# Shaping a helical minibinder against riboflavin kinase

The target was riboflavin kinase from Methanospirillum hungatei JF-1: MVTPEDLECLKRIALMGGLNTPVFLKTISLGSELGFSPQTASRRLRSLEQQGFISRTLGTDGQQVTITHGGEDALRQEYCDYYRLFGRQEKSLMLNGTVQSGLGEGAYYMSLQPYADQFQRILGFTPFPGTLNIRLLPGATLQRKRLSSAEWKVVQGFESEGRTFGDVRCLPCFIRDVPCGIIIPGRTHYPEELIEVVSPEGLRKRFSLKDGDEVTIEVTL

The starting design was a minibinder of 88 residues: SASAEELEAEARRLQAEYLRRFERILEEAEGSVDEDEIHAFIQELRASMKELIDSSDDEETKEELKKILFPFLPELYDRLEEFRRRNQ

Structure prediction before any mutation:
């Protein structure tokens, strides 16, 4: 059973070099990071080694420390506790961006009955003939990665009047109290930070939105 | 200030120009297209469409331009997908 103080020390060592990479460290540096004297840091390292959580090789001015399988298991138990507390609650993704005018082609596509019928089945509403374009902040790399890894639903393409129309990926979402959907047409490429939203009503009018206004999109993952 | 008839003619000229350029891209491809080139081409086309639509202050004229211009995008994608099928 690992003590809180030993666990914190073990975590710091793991963050310095990862779970499988030896870490060179000095007791002075470790102590400084954790708010301990070098003597206290030395005792923590000895305790971790005695419990089988690390292995050590002495050097001239410090030591090489490797996390053992036992140390990894201790950290994984802690991770599992956090996953039980936060993992289910992190099923929502919040995307922040600004309203941007687009070409207006969303009205054309949303007027096509085979798309509209599928959106009704997937999202629970018939789309307003139009889309809202939102430019996400460029520094939201983690948010964009989580969005791209979501379970996108597929609106199937079709043929009509001698033309073909591609698949569209969509995700249910909310803007304020309105159920919406994010869409990514499979044939059309927008900049990574630009997204389109379909909605049951015109959101610009509903919320009096203008270009540059901030909006938050809540995606349930 | 250009008339609605003049703007509609310009929309058809824009389509003809972009179709010729798109066909040349496909003709010069050797078994597969450069996806970055296609992406850049479509973005340029969209910007040109927006400029033309925005050049009118009349909402009825804008709607007529959109009816002309927007179906052109699926037409280009049809040609691209036909090219890909032939070269699988």
């Amino acid at each position: 059973m690992v003590t809180p103080e030993d666990l914190e020390c073990l975590k710091r060592i793991a963050l310095m070099g990862g779970l499988n990479t030896p870490v060179f460290l000095k007791t002075i540096s470790l102590g400084s990071e954790l708010g301990f004297s070098p003597q206290t840091a030395s005792r923590r390292l000895r305790s971790l080694e005695q419990q089988g959580f690390i292995s050590r090789t002495l050097g001239t001015d410090g030591q090489q420390v490797t996390i053992t399988h036992g140390g990894e298991d201790a950290l994984r138990q802690e991770y599992c506790d956090y996953y039980r507390l936060f993992g289910r609650q992190e099923k929502s993704l919040m995307l922040n961006g600004t309203v941007q005018s687009g070409l207006g082609e969303g009205a054309y596509y949303m007027s096509l009955q085979p798309y509209a019928d599928q959106f009704q089945r997937i999202l629970g509403f018939t789309p307003f003939p139009g889309t809202l374009n939102i430019r996400l902040l460029p520094g939201a790399t983690l948010q964009r990665k989580r969005l791209s890894s979501a379970e996108w639903k597929v609106v199937q393409g079709f043929e009509s009047e001698g033309r073909t129309f591609g698949d569209v990926r969509c995700l249910p979402c909310f803007i304020r109290d309105v159920p919406c959907g994010i869409i990514i047409p499979g044939r059309t490429h927008y900049p990574e930070e630009l997204i389109e939203v379909v909605s049951p009503e015109g959101l610009r009018k509903r919320f009096s939105l203008k270009d540059g206004d901030e909006v938050t999109i809540e995606v349930t993952l | 200030s250009a008339s609605a008839e003049e703007l509609e003619a310009e929309a058809r000229r824009l389509q003809a120009e972009y179709l010729r350029r798109f066909e040349r891209i496909l003709e010069e491809a050797e078994g597969s297209v450069d996806e970055d080139e296609i992406h850049a081409f479509i973005q340029e086309l969209r910007a040109s469409m927006k400029e033309l639509i925005d050049s009118s202050d009349d909402e009825e004229t804008k709607e007529e331009l959109k009816k002309i211009l927007f179906p052109f995008l699926p037409e280009l994608y049809d040609r691209l997908e036909e090219f890909r099928r032939r070269n699988q």

The site comprised three stretches of the target. One ran from loop residues Leu103 and Gly104 into a helix bearing Glu105, Tyr108 and Tyr109. Another included Glu159, Arg163, Thr164 and Phe165 in strands, with Gly162 in a loop. The third was a loop containing Arg187, Thr188 and His189. The binder met this surface with its second and third helices. Throughout, residues numbered above 100 belong to the target and the rest to the binder.

All structures and binding effects described here were inferred by computation, not measured. Each variant was made from, and compared with, the best design up to that point, called the working design.

## The third helix

With Y77W in place, predicted binding stayed about level. The binder's Tyr77 had rested against target Arg187 and hydrogen-bonded to its backbone. Tryptophan did the same and also reached His189, while Pro71 lost a backbone hydrogen bond to Arg163. The change was not kept.

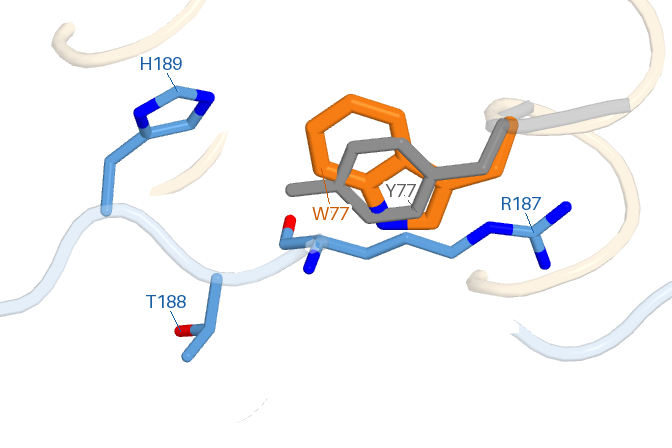
Y77W beside target Arg187, Thr188 and His189, with the old side chain in gray, the new one in orange and target residues in blue. Only one of the repeated predictions is pictured each time, with dashes for its possible hydrogen bonds; the text goes by what most predictions agree on, which may be fewer bonds.

Following D78N, predicted binding was greatly enhanced. Asp78 had hydrogen-bonded to target Thr164 and formed a salt bridge with Arg187. Asparagine gave up the salt bridge, stayed against Arg163 and Thr164, and gained a hydrogen bond to the backbone of Gly162. Nearby, the backbones of binder Pro74 and target Thr164 became hydrogen-bonded. An amide can donate hydrogen bonds where a carboxylate only accepts them, which probably suited this exposed stretch of target backbone. The variant became the working design.

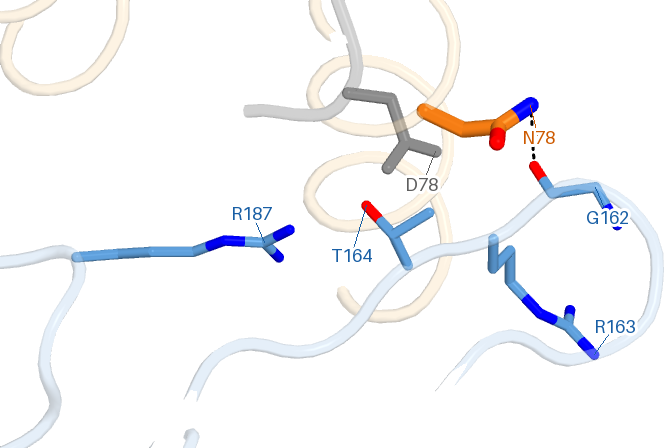
D78N with target Gly162, Arg163, Thr164 and Arg187.

The computed outcome for F70I, relative to the working design, was a large loss. Phe70 had lain across target Leu103, Gly104, Glu105 and Tyr108. Isoleucine no longer reached Leu103, and the backbone bond between Pro74 and Thr164 disappeared. A flat ring plausibly covered the surface around a glycine better than a short, branched side chain could. Phe70 was retained.

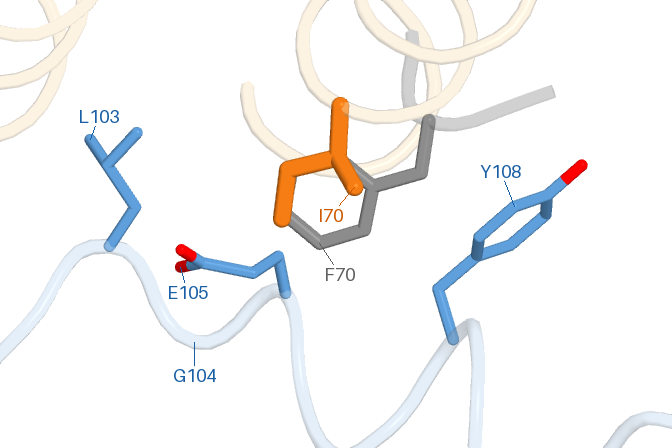
F70I with target Leu103, Gly104, Glu105 and Tyr108.

With E81G in place, predicted binding fell sharply. Glu81 had only grazed target Thr164 in the working design, yet the variant could not be placed reliably on the target. So slight a contact hardly explains the result; the flexibility of glycine may instead have destabilized the third helix. The change was discarded.

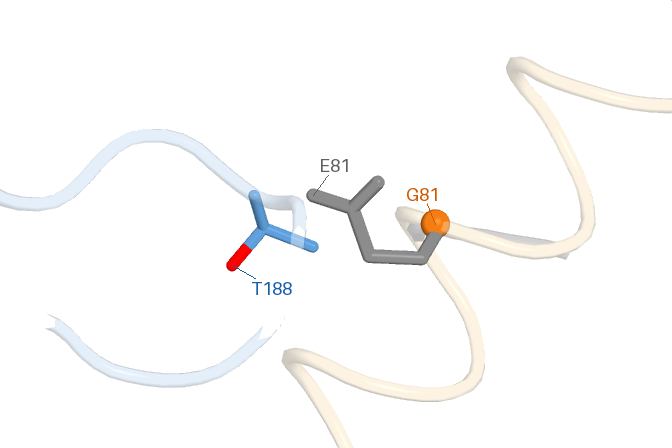
E81G near target Thr188, with the old binder laid onto the new pose.

Following P74F, modelled binding was greatly reduced. Pro74 had nestled against target Arg163 and Phe165 while its backbone bonded to Thr164. With phenylalanine, no dependable arrangement of the complex emerged, so its contacts remained uncertain. The ring may have been too bulky where the chains approached so closely, and it was not kept.

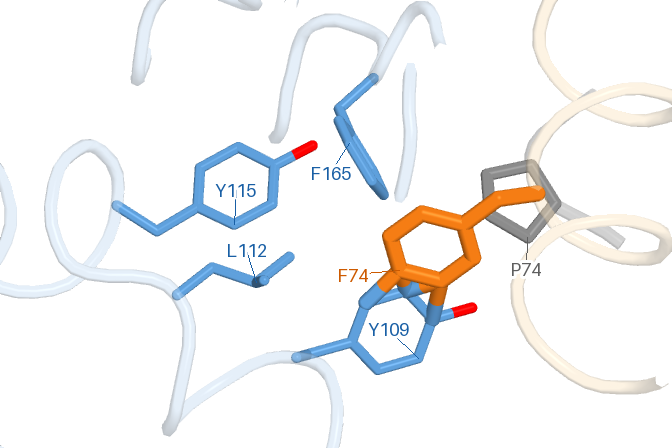
P74F with target Tyr109, Leu112, Tyr115 and Phe165, the old binder superimposed on the new pose.

The predicted outcome for P74D was a large loss. Again the binder's position on the target was uncertain. Because aspartate is small, bulk alone could not account for both results, which suggested that this spot favored a residue both compact and nonpolar, or the particular backbone shape of proline. Pro74 stayed.

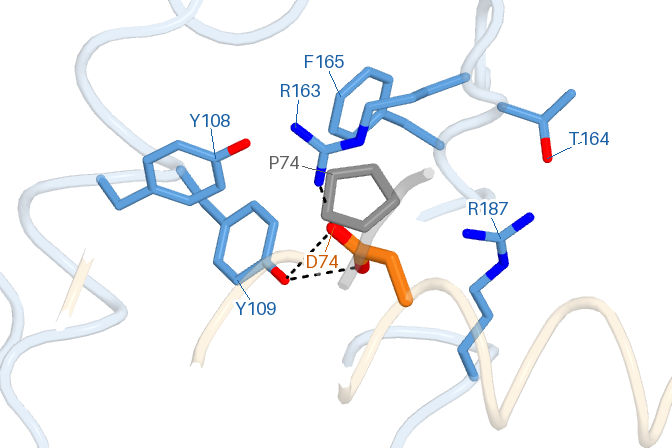
P74D with target Tyr108, Tyr109, Arg163, Thr164, Phe165 and Arg187.

## Around the target's Arg187 loop and Glu105

With H39N in place, computed binding stayed about level. His39, on the second helix, had no persistent partner in the working design, and asparagine only brushed target Arg187 and His189. Binder Arg46 gained a hydrogen bond to Tyr190 without evident benefit. The change was not adopted.

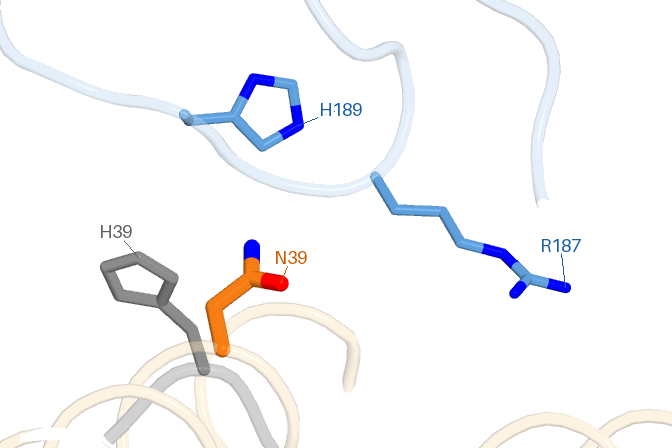
H39N with target Arg187 and His189.

Following L73W, predicted binding was greatly reduced. Leu73, on the third helix, had made only glancing contact with target Glu105 and Tyr109. Tryptophan hydrogen-bonded to Glu105, and the second helix gained contacts with His189. However, the bonds from Pro74 to Thr164 and from Asn78 to Gly162 were lost. The large ring may have shifted the binder, trading valuable interactions for less useful ones. The variant was set aside.

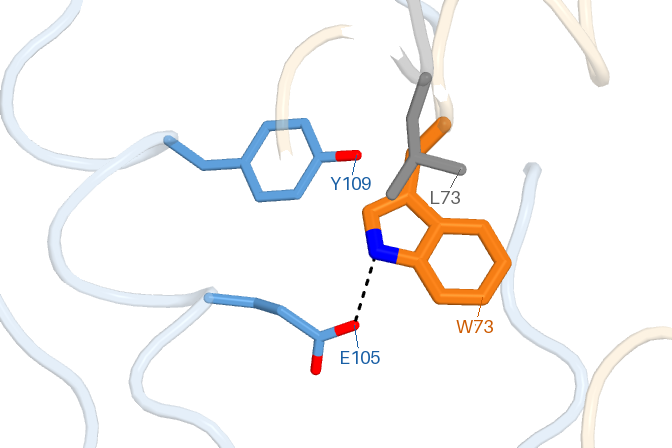
L73W with target Glu105 and Tyr109.

The computed outcome for Y77W, now in a design carrying Asn78, was a slight gain. Tyrosine and tryptophan both lay against target Arg187, so the contacts did not explain the difference, although the broader indole may have covered the arginine a little better. A change that had been neutral in one background thus helped modestly in another, and Trp77 entered the working design.

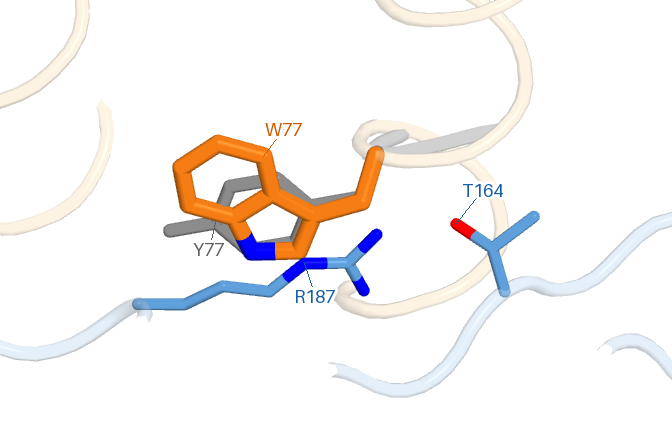
Y77W with target Thr164 and Arg187.

With H39N introduced into this new working design, predicted binding held about level. His39 had been touching target His189, and asparagine kept that contact and added a hydrogen bond. Elsewhere, Glu75 gained a salt bridge to Arg163 and Arg46 left Leu103. These exchanges brought no clear advantage, and His39 remained.

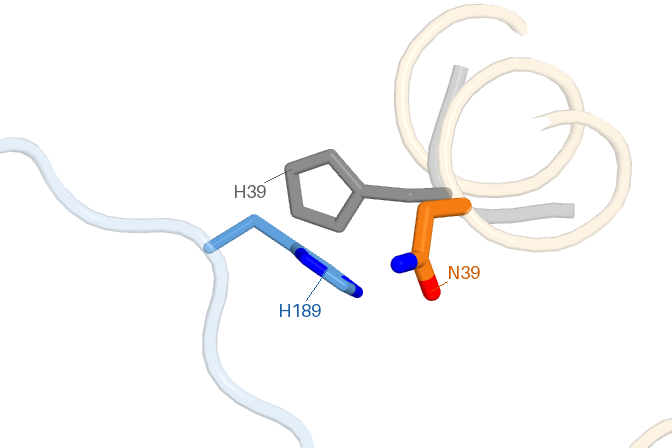
H39N with target His189.

Following W77N, modelled binding was essentially unaltered. Asparagine gave up the ring's contact with target Arg187 and hydrogen-bonded to the backbone of Thr164 instead, amid several other shifts. One interaction may have compensated for the other, implying that position 77 did not require an aromatic residue. The working design kept Trp77.

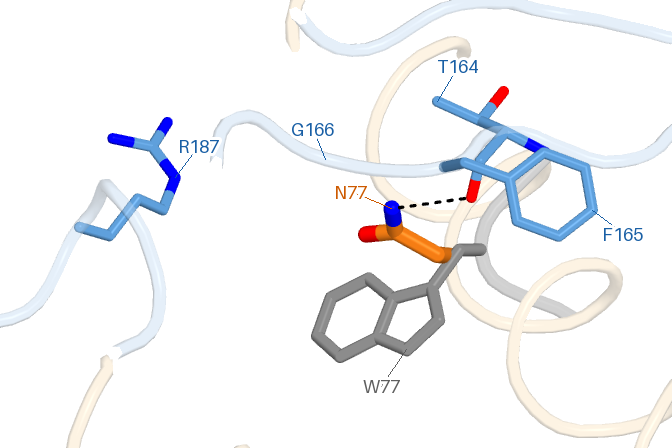
W77N with target Thr164, Phe165, Gly166 and Arg187.

## The target's strands and neighboring helix

The predicted outcome for R85K was a wash. Arg85, near the end of the third helix, had formed a salt bridge with target Glu159, which lysine scarcely reached. Either that peripheral bridge contributed little or new contacts from binder His39, Arg46 and Glu81 offset its loss. The change was not kept.

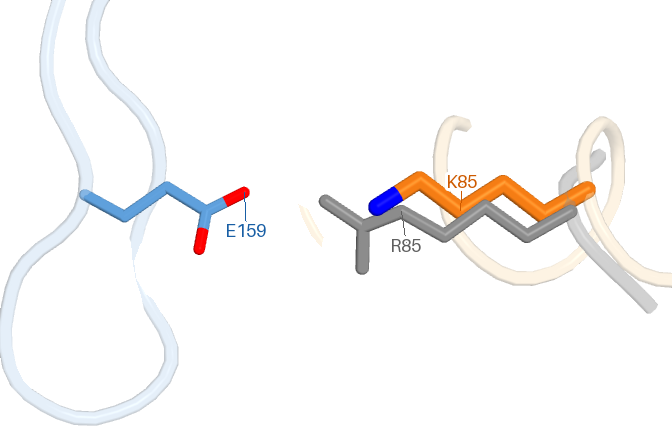
R85K with target Glu159.

With P74D in place, this time alongside Trp77, predicted binding fell steeply. Aspartate formed salt bridges with target Arg163 and Arg187 and a hydrogen bond to Tyr109. Yet the backbone bond to Thr164 was gone, and binder Pro71 lost contact with Tyr108 and Arg163. The new charge pairs apparently could not repay the disturbed fit and the cost of stripping water from a carboxylate. Proline was retained.

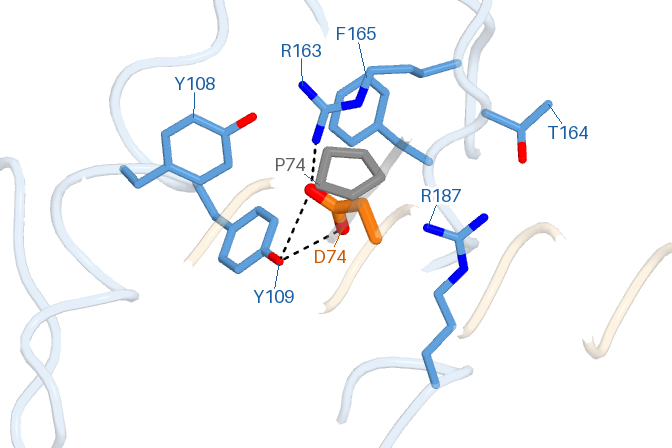
P74D among target Tyr108, Tyr109, Arg163, Thr164, Phe165 and Arg187.

Following L73I, computed binding was enhanced. Isoleucine, like leucine, only skimmed target Glu105 and Tyr109, so the contacts offered no explanation. Its different branching may have seated the helix better without adding the bulk of tryptophan. Ile73 was carried forward in the working design.

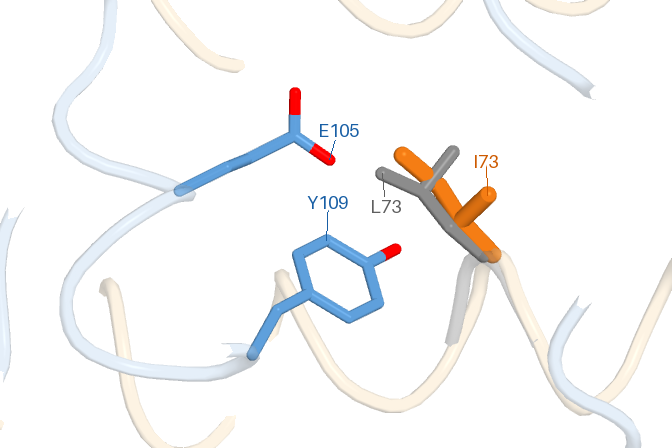
L73I with target Glu105 and Tyr109.

The modelled outcome for R85K, against the design carrying Ile73, was neither gain nor loss. The salt bridge to target Glu159 disappeared, and lysine found no lasting partner. No new contacts arose elsewhere, strengthening the inference that the bridge mattered little. Arg85 was left in place.

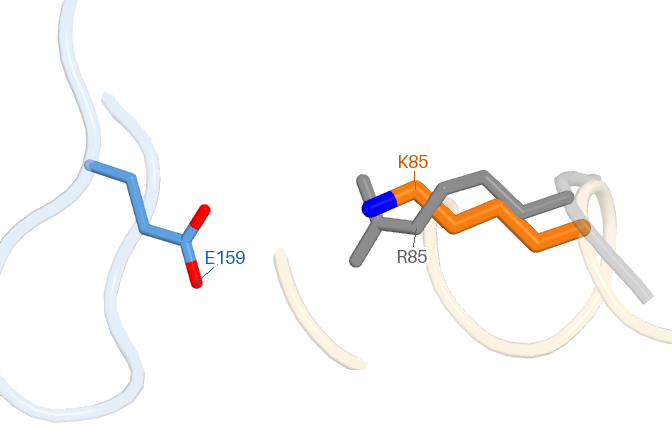
R85K beside target Glu159.

## Contacts with Leu103, His189 and Tyr108

With R46Y in place, predicted binding fell. From the second helix, Arg46 had lain against target Leu103 and formed a salt bridge with Glu105. Tyrosine preserved the Leu103 contact and reached His189 but could not supply the charge, a likely reason for the decline. The bridge from Arg85 to Glu159 also lapsed. The change was rejected.

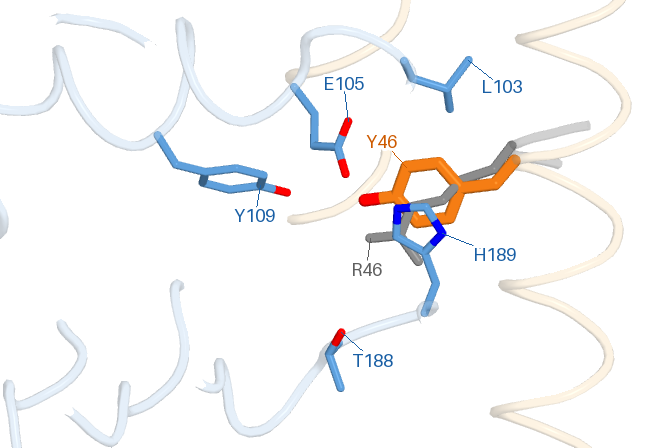
R46Y with target Leu103, Glu105, Tyr109, Thr188 and His189.

Following H39A, computed binding was largely unaltered. In this working design, His39 touched target Arg187 and His189 and hydrogen-bonded to the Arg187 backbone, whereas alanine kept only a faint contact with His189. As with asparagine, the result suggested that the histidine was dispensable. The working design was unchanged.

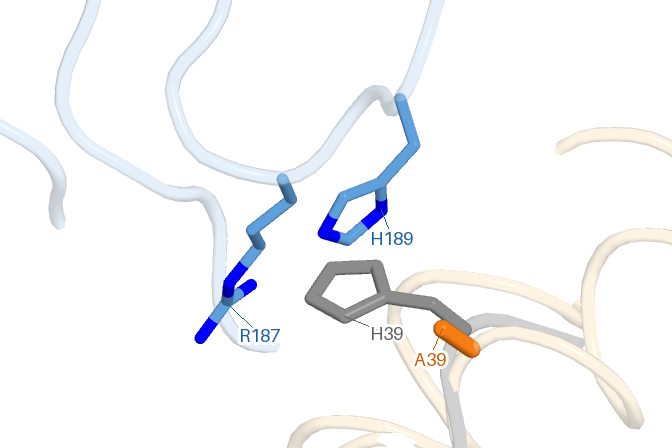
H39A with target Arg187 and His189.

The predicted outcome for P71V was a loss. Pro71, on the third helix, had touched both target Tyr108 and Arg163, but valine held only Arg163. Binder Phe70 and Pro74 picked up contacts with Tyr109, while Arg46 no longer rested against Leu103 and Glu105. Proline may have set a local geometry that let both helices meet the target, and it was retained.

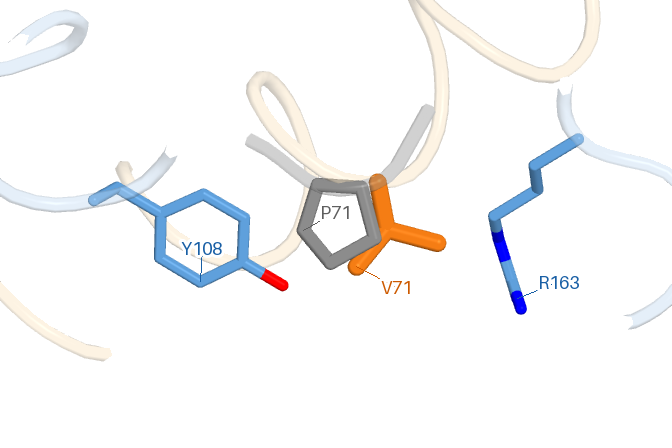
P71V with target Tyr108 and Arg163.

## The interface as a whole

The best design combined D78N/Y77W/L73I and was predicted to bind far better than the starting design.

Its sequence was: SASAEELEAEARRLQAEYLRRFERILEEAEGSVDEDEIHAFIQELRASMKELIDSSDDEETKEELKKILFPFIPELWNRLEEFRRRNQ

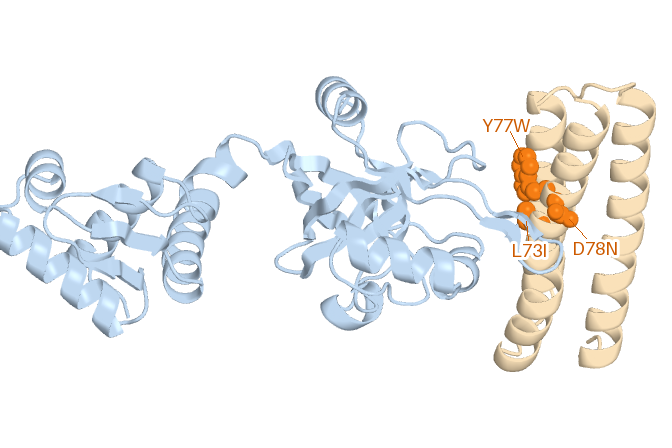
The whole final complex, with the target in pale blue, the binder in pale orange and side chains that differ from the start as orange spheres.

The predictions favored a binder whose third helix lay close along target Gly162 to Phe165. They preferred a neutral amide to a carboxylate at position 78, where asparagine could bond to the target backbone. They also favored an aromatic ring at 70 across Leu103 to Tyr108, prolines at 71 and 74, and a positive charge at 46 opposite Glu105. Isoleucine was the best residue tried at 73. Tryptophan offered a small advantage over tyrosine at 77, although asparagine served about as well, and positions 39 and 85 tolerated the substitutions tried.

The predictions disfavored a large ring at 73 or 74, a negative charge at 74, valine at 71, glycine at 81, and removal of the ring at 70 or the arginine at 46. Added hydrogen bonds and salt bridges did not rescue variants that lost the backbone link between binder Pro74 and target Thr164, so the models favored preserving that close fit over adding contacts around it.